# Shaping a nanobody against Arabidopsis TRM112 homolog B

The target is multifunctional methyltransferase subunit TRM112 homolog B from Arabidopsis thaliana.

Target sequence: MRLIVHNMLSCNIKGVVNKFPLRIEAEKVTVKEVDFNPDFLRYMFAKIDWKALVDGARSMEYTELPDNAPDTTTLESDETFLRKFHHALLELHLEEGSLVCPETGRKFSVSKGIPNMLLHEDEV

Starting nanobody, numbered sequentially along the chain: QLQLVESGGGLVQAGGSLRLSCTASGSAILMGWFRQGPGKEREFVAYIAIILGDTYYADSVKGRFTISRDNAKNTLYLQMNSLKSEDTAVYYCAAKSGFGGEAAVWGKGTRVTVSS

Predicted complex (target, then binder):
């Protein structure tokens, strides 16, 4: 699972209010190279939850992202920042671990890079 | 609000094929298929991260099922080949329309029955 996908996932348990972000408990992380596309990264920056990306990256032992989202000047001119953002967003893979609901503590397994967002019948 | 409508379920012989469809009423960034067999928990089948085009499959369906999308029709497909009795389930479409804390939206499901 890449952090771009993590930024799409929330707890869907019935009655949960604090459903995002899911906390990452990483057991195995890999790095897989992806071609650098700065226009895609600028597009994605406007859409993603930055704090969830930073927290997710830290849970996978990547600490190079700034705590606060940078301004548009940084996005347009700072290639070093864009490469760090690229690495966190697209190149880190959670292979084994858990995604944890921040309200309930319900764990959703990640196995072979696939998050199992399985809900029990009484959770829908 | 995003709405999902599944179709294409039915009765099919083992070794046969079916194609499920899921039409979305709006934009999605993540779409997928889940299923619930008799007396079982709802399980992951396949999903597509639409922005990336990445596809993911459960081990139980890998090589037999194909997820795809027609962007013009805003429709998700599940091509199911070499069907087995254990593929008998209600198949649910699910989608997310945005990043962050938005809840996933679920379809009502379409029933697939694989007879021997």
């Amino acid at each position: 699972m890449r952090l771009i996908v993590h930024n799409m996932l929330s707890c869907n348990i019935k009655g949960v209010v604090n459903k995002f972000p899911l906390r990452i408990e990483a057991e195995k992380v890999t790095v897989k190279e992806v071609d650098f596309n700065p226009d895609f990264l600028r597009y994605m920056f406007a859409k993603i939850d930055w704090k969830a990306l930073v927290d997710g990256a830290r849970s996978m032992e990547y600490t190079e992202l700034p705590d606060n989202a940078p301004d548009t000047t940084t996005l347009e001119s700072d290639e070093t920042f864009l490469r760090k953002f690229h690495h966190a967003l697209l190149e880190l893979h959670l292979e084994e671990g858990s995604l944890v609901c921040p309200e309930t503590g319900r764990k959703f397994s990640v196995s072979k890079g696939i998050p199992n967002m399985l809900l029990h019948e009484d959770e829908v | 609000q995003l709405q999902l409508v599944e179709s294409g379920g039915g009765l099919v012989q083992a070794g046969g094929s079916l194609r499920l469809s899921c039409t979305a009423s709006g934009s999605a960034i993540l779409m997928g298929w889940f299923r619930q067999g008799p007396g079982k928990e709802r399980e992951f089948v396949a999903y597509i991260a639409i922005i990336l085009g990445d596809t993911y499959y459960a081990d139980s369906v890998k090589g037999r099922f194909t997820i795809s999308r027609d962007n013009a029709k805003n429709t998700l497909y599940l091509q199911m080949n070499s069907l087995k009795s254990e593929d008998t389930a209600v198949y649910y479409c699910a989608a997310k329309s945005g990043f962050g804390g938005e809840a996933a939206v679920w379809g009502k499901g379409t029933r697939v029955t694989v007879s021997s």

All structures and outcomes here are computed, by assessing the interface of a predicted complex, and none is measured.

## CDR3 and CDR2 at the target's helices

What happens with serine in place of Gly100, in the binder's CDR3 loop? The substitution is expected to hurt. The backbone hydrogen bond with target Asn7 survives and serine meets target Phe20, but the binder shifts and its Lys96 stops packing against target Met8. Glycine's flexibility may matter here, and the start remains the working design.

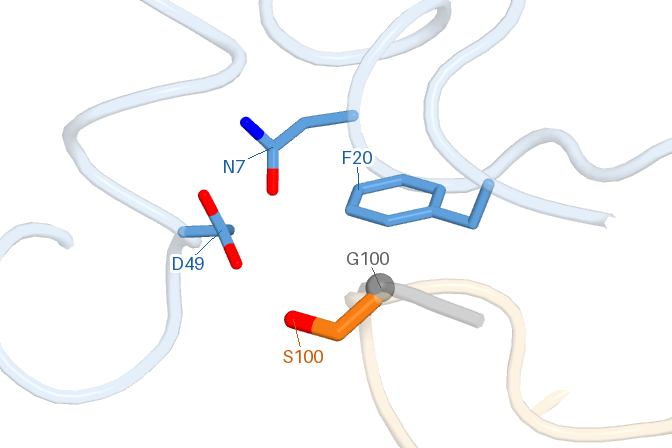
Serine (orange, new) in place of Gly100 (gray, old), with target Asn7, Phe20 and Asp49 in blue. Here and below, any dashes link polar atoms that lie close in one sampled model; a bond that most other predictions lack is treated as absent in the text.

How about serine in place of neighboring Phe99? It is predicted to be tolerated, but is not adopted. The ring lies against target Asn7, Met8, Met44, Lys47 and Ile48, whereas serine touches target Asp49 and forms a backbone hydrogen bond with Lys47. As the binder resettles, its Ile29 reaches target Ile4, Met44 and Lys47, perhaps compensating.

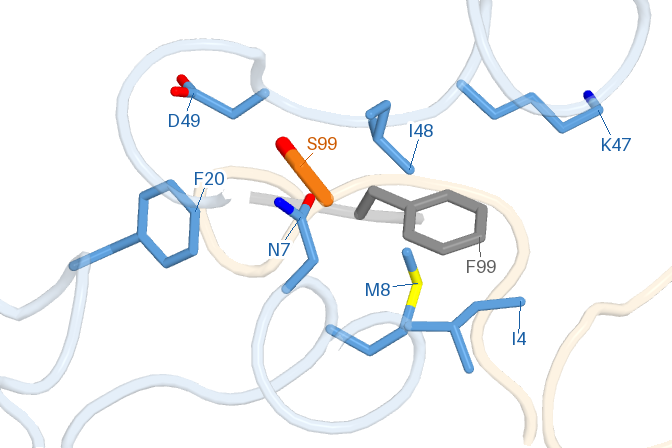
Serine in place of Phe99, with target Met8, Lys47, Ile48 and Asp49.

What if one step puts glutamate in place of Asp54 in CDR2 and serine in place of Lys96 in CDR3? The prediction is level, and neither is kept. The binder moves and position 96 loses its packing on target Met8, yet the hydrogen bond to that residue's backbone persists. Glutamate, also acidic, preserves the salt bridge to target Arg2.

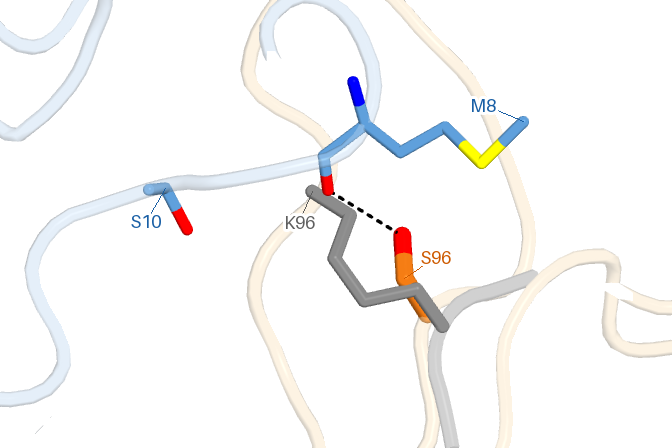
Serine in place of Lys96, with target Met8 and Ser10.

Does leucine in place of Ile51, in CDR2, matter? It makes little difference in silico, so isoleucine stays. Isoleucine rests on target Phe40 and Met44, while leucine only grazes Met44. New contacts, from binder Phe44 to target Leu118 and binder Tyr47 to target Val5, may offset this.

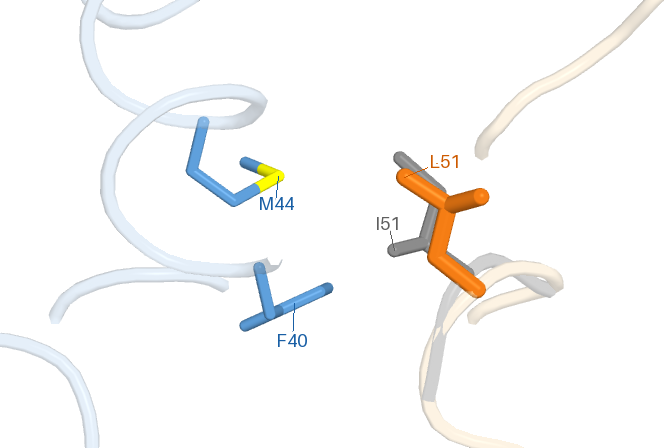
Leucine in place of Ile51, with target Phe40 and Met44.

And leucine in place of Ala49, earlier in that loop? This is a predicted gain and enters the working design. Alanine has no consistent partner, but leucine reaches Val5 and Met8 on a target helix. The longer side chain probably covers hydrophobic surface that a methyl group cannot reach.

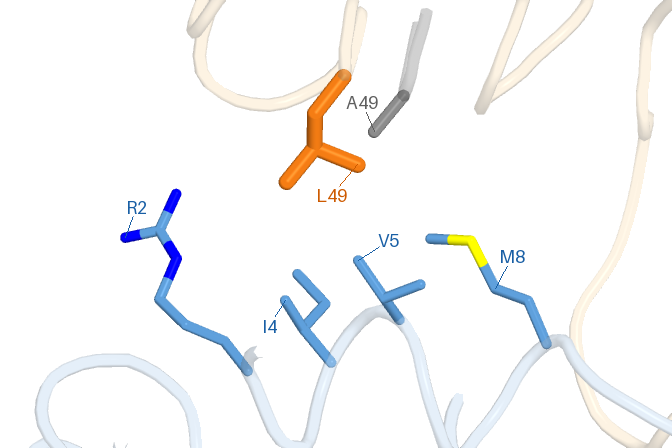
Leucine in place of Ala49, with target Ile4, Val5 and Met8.

## The strands beside the loops

What comes of valine in place of Gly32, just after CDR1, with methionine in place of Tyr56, just after CDR2? The pair probably underperforms in silico and is set aside. Position 32 trades a faint touch on target Leu119 for one on Leu118. Tyrosine skims target Arg2, while methionine settles on target Gly113 and Ile114. Lost packing between binder Leu30 and target Leu119, and binder Leu49 and target Val5, may outweigh the additions.

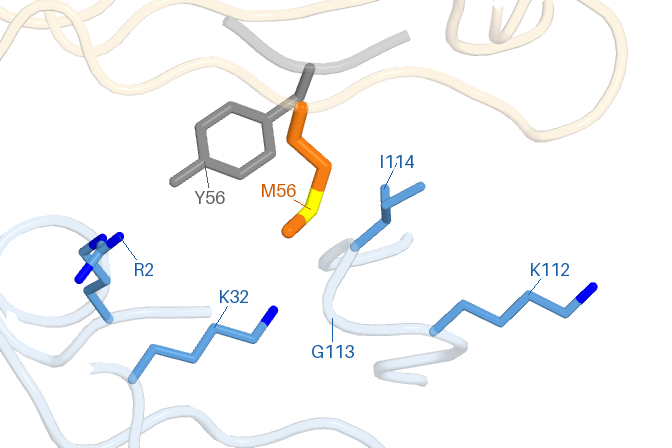
Methionine in place of Tyr56, with target Arg2, Gly113 and Ile114.

What about tryptophan in place of Tyr56, alone? It is predicted to be damaging, so tyrosine stays. The larger ring only brushes target Arg2 and Ile114, while binder Leu49, Ile51 and Leu52 lose target Val5, Met44 and Leu90, respectively. Its bulk seems to unsettle CDR2.

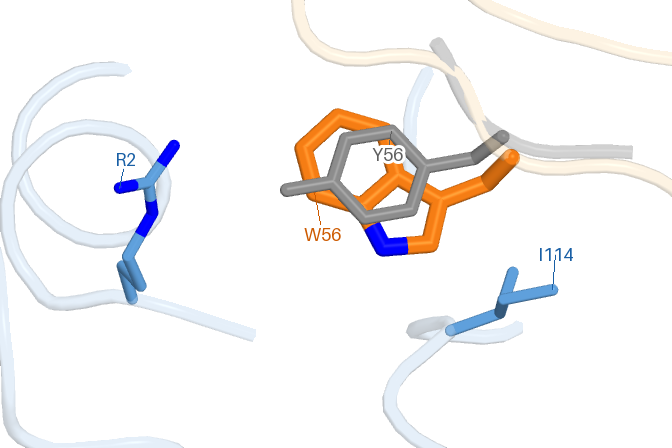
Tryptophan in place of Tyr56, with target Arg2 and Ile114.

## The loops around target Met8 and Phe40

How does CDR1 respond to tryptophan in place of both Ile29 and Leu30? The result is a large predicted loss, and both are dropped. Trp29 keeps target Met8 and adds Tyr43 and Lys47, but Trp30 exchanges target Met8 and Leu119 for Leu118. Binder Phe34 and Ala94 also lose target Leu119. Crowding is plausible, though neither ring can be blamed alone.

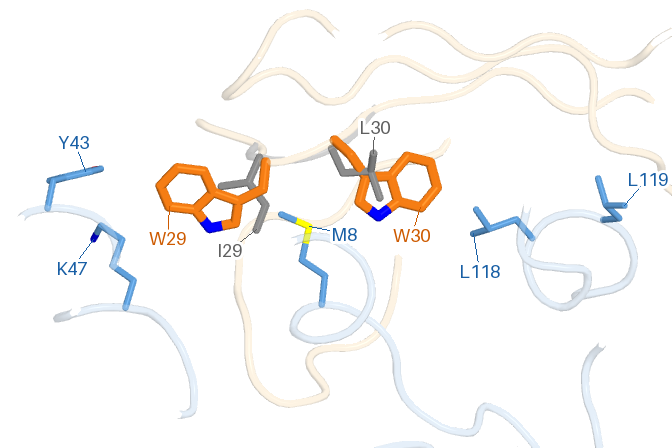
Tryptophans in place of Ile29 and Leu30, with target Met8, Tyr43, Lys47, Leu118 and Leu119.

Suppose tryptophan in place of Leu30 comes with leucine in place of Phe99? This is expected to hurt badly and is discarded. In a shifted complex, position 30 keeps target Met8 but loses Leu119, and position 99 loses target Ile4 and Met44. Trp30 is common to both large losses, which makes it suspect without isolating its effect.

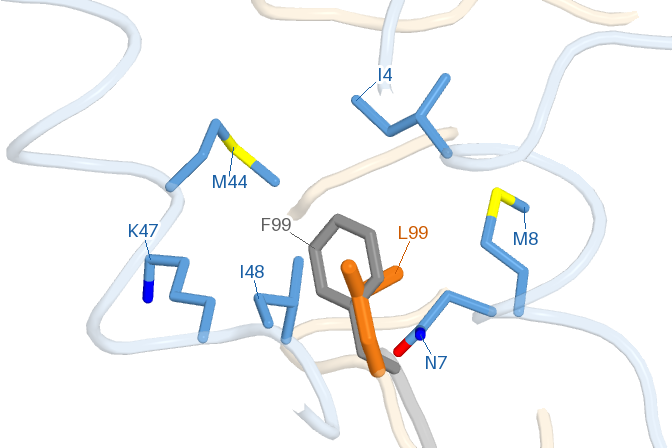
Leucine in place of Phe99, with target Ile4, Met8, Met44 and Lys47.

What follows from proline in place of Ala28 and leucine in place of Ile29? Together they outperform the working design in silico and are carried forward. Position 28 still has no stable target contact, and position 29 still lies on target Met8. Binder Tyr56 gains a hydrogen bond to target His93 and binder Leu52 meets target Arg2, though some CDR2 packing disappears. Proline may steady CDR1, but the credit belongs to the pair.

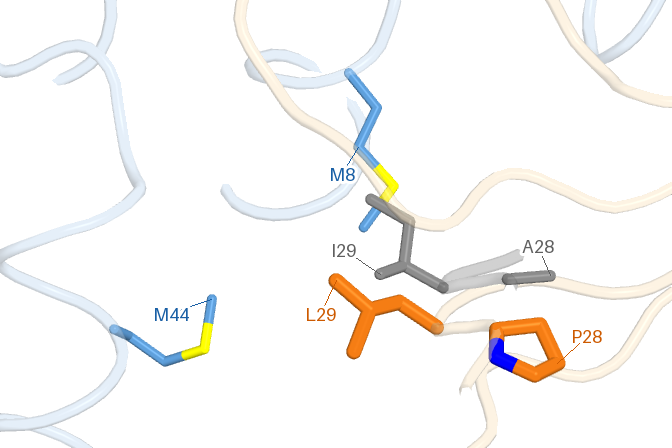
Proline in place of Ala28 and leucine in place of Ile29, with target Met8 and Met44.

How does proline in place of Ile51 fare? It is predicted to be advantageous and joins the working design. Proline keeps the contact with target Phe40, and binder Leu49 now reaches target Ile4. Its ring may hold CDR2 in a useful shape while still offering a nonpolar surface.

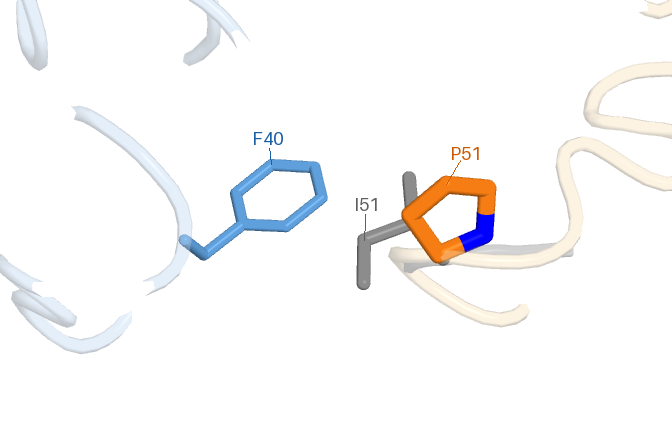
Proline in place of Ile51, with target Phe40.

What of leucine in place of that Pro51, plus glutamate in place of Gly98 in CDR3? This step is a slight predicted loss and is not kept. Leucine adds target Tyr43 to Phe40, and glutamate, like glycine, hardly meets target Met8. Binder Leu29, Leu49 and Leu52 lose target Met8, Ile4 and Arg2, respectively. Removing proline's constraint could be responsible, but so could the added charge.

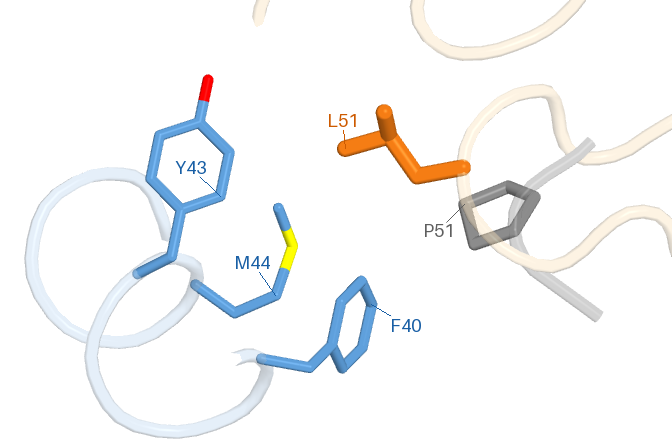
Leucine in place of Pro51, with target Phe40, Tyr43 and Met44.

What does phenylalanine in place of Ser97 do in CDR3? It is expected to help slightly and is retained. Serine grazes target Met8, whereas phenylalanine has no lasting target contact, so the contacts do not explain the gain.

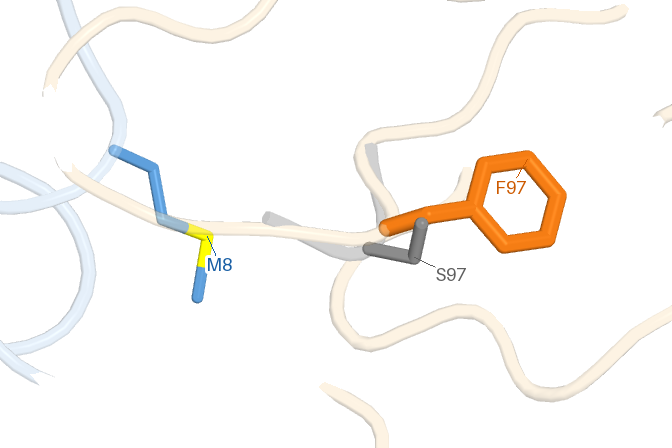
Phenylalanine in place of Ser97, with target Met8.

## The framework and CDR3 at the target's loops

Does glycine in place of Ala104, late in CDR3, change things? It is predicted to be tolerated, with no benefit, so alanine stays. Removing the methyl group ends its packing on target Leu119, while binder Asp59 gains packing on target Lys112. That methyl contact appears dispensable.

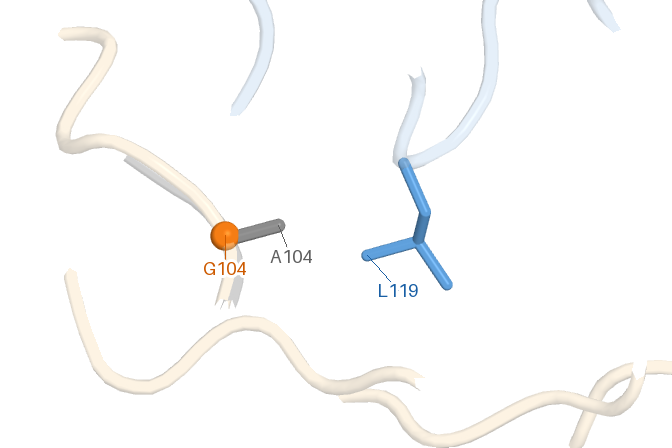
Glycine in place of Ala104, with target Leu119.

What happens in the framework with valine in place of Tyr47? It underperforms in silico and is rejected. Tyrosine leans on target Leu118, but the shorter valine finds no steady partner. Binder Leu30 also loses target Val5, Met8 and Leu119, and binder Glu41 approaches the like-charged target Glu121.

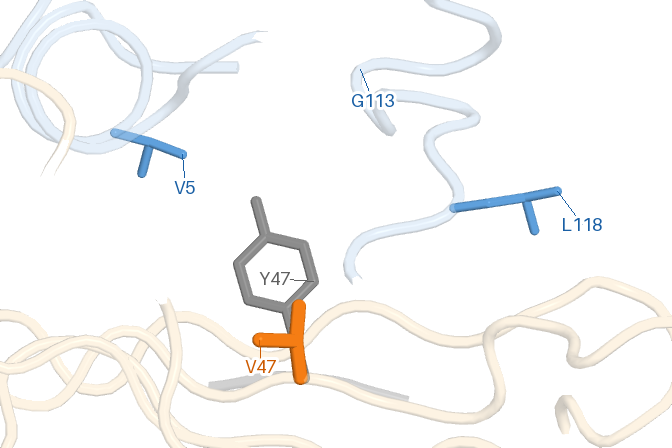
Valine in place of Tyr47, with target Val5, Gly113 and Leu118.

And isoleucine in place of Tyr47? This too is a predicted loss, so tyrosine remains. Isoleucine reaches target Leu118 and Leu119, yet binder Leu30 again loses target Val5 and Met8, and binder Phe44 leaves target Ile114. Both variants suggest that tyrosine supports the surrounding packing in a way these branched side chains cannot.

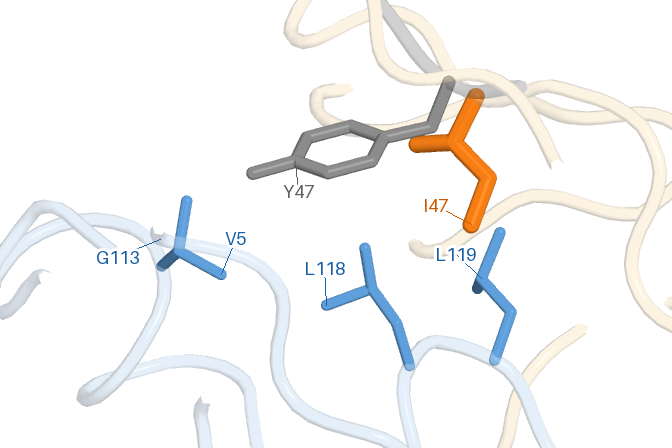
Isoleucine in place of Tyr47, with target Val5, Leu118 and Leu119.

What about methionine in place of Ala94, at the base of CDR3? The computed outcome is about the same, and alanine is kept. Alanine sits against target Leu119, while methionine merely skims Leu118. Binder Phe34 likewise moves from target Leu119 to Leu118, so the extra length seems only to rearrange the packing.

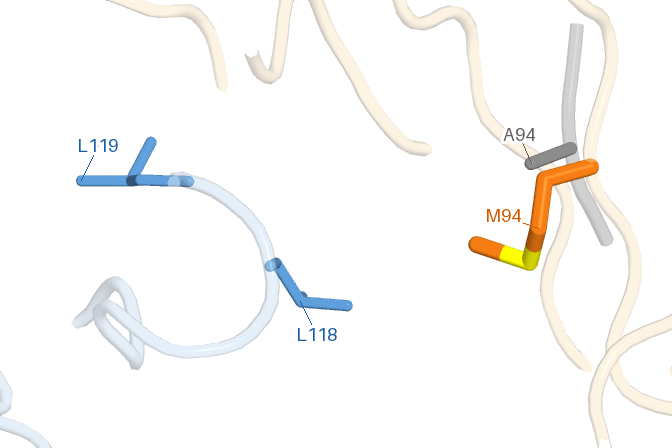
Methionine in place of Ala94, with target Leu118 and Leu119.

How does CDR3 take phenylalanine in place of Gly101? The substitution is neutral in silico and is not adopted. Glycine's backbone hydrogen bond to target Ser10 gives way to packing against target Lys19 and Phe20, while binder Lys96 gains a salt bridge to target Glu121. The exchanges apparently balance.

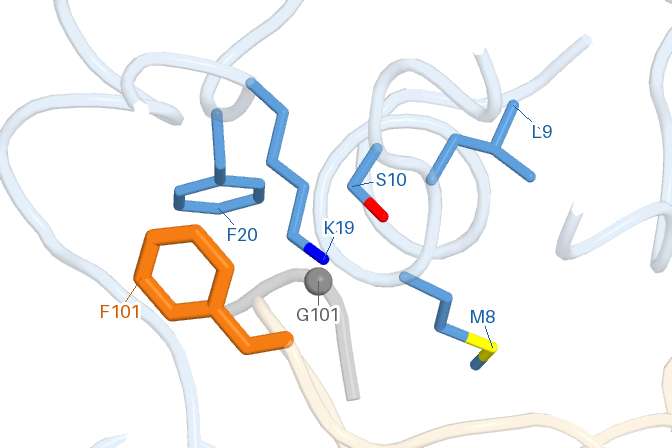
Phenylalanine in place of Gly101, with target Ser10, Lys19 and Phe20.

What does threonine in place of Gly32 bring? It is predicted to be tolerated, leaving the working design unchanged. Glycine brushes target Leu119, and threonine touches Leu118 and Leu119 just as lightly. There seems to be room for a small side chain, but little for it to grip.

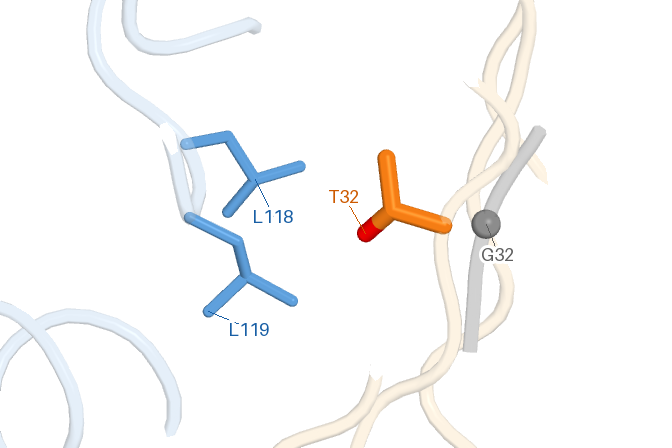
Threonine in place of Gly32, with target Leu118 and Leu119.

## The whole interface

The best design far outperforms the start in silico, with a confidently predicted interface. It carries proline in place of Ala28 and Ile51, leucine in place of Ile29 and Ala49, and phenylalanine in place of Ser97.

Final sequence: QLQLVESGGGLVQAGGSLRLSCTASGSPLLMGWFRQGPGKEREFVAYILIPLGDTYYADSVKGRFTISRDNAKNTLYLQMNSLKSEDTAVYYCAAKFGFGGEAAVWGKGTRVTVSS

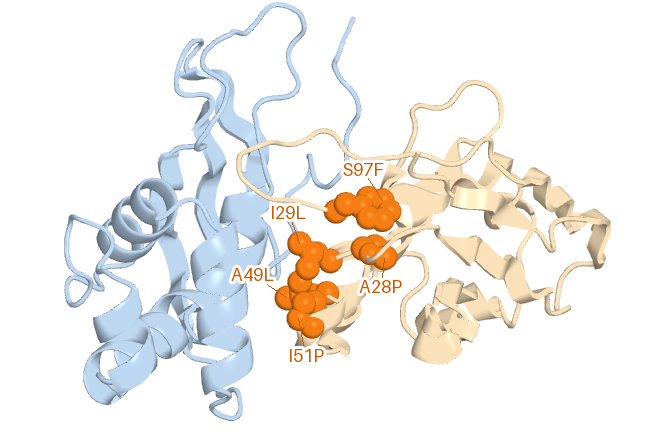
The final complex, with the target pale blue, the binder pale orange and the side chains that differ from the start as orange spheres.

So what does this target want? The predictions favor medium-sized hydrophobic side chains over its helical Ile4, Val5 and Met8, supplied by binder Leu29, Leu30 and Leu49. Binder Phe99 also covers this area, although serine is tolerated there in the starting design. They favor proline at binder position 51, against target Phe40, and at 28 when paired with Leu29. Phenylalanine at 97 adds a small, unexplained advantage.

Along the target's Ile114, Leu118 and Leu119, the favored design presents aromatic Phe34, Phe44, Tyr47, Tyr56 and Trp106. Its acidic Asp54 and Asp59 pair with target Arg2 and Lys112, while its Lys96, Gly100 and Gly101 form hydrogen bonds with target Met8, Asn7 and Ser10.

The predictions argue against valine or isoleucine at binder position 47, tryptophan at 56, serine at 100, and combinations containing tryptophan at 30. They tend to favor filling unused space while preserving the neighboring packing, since a side chain can gain contacts of its own and still leave the modelled interface poorer.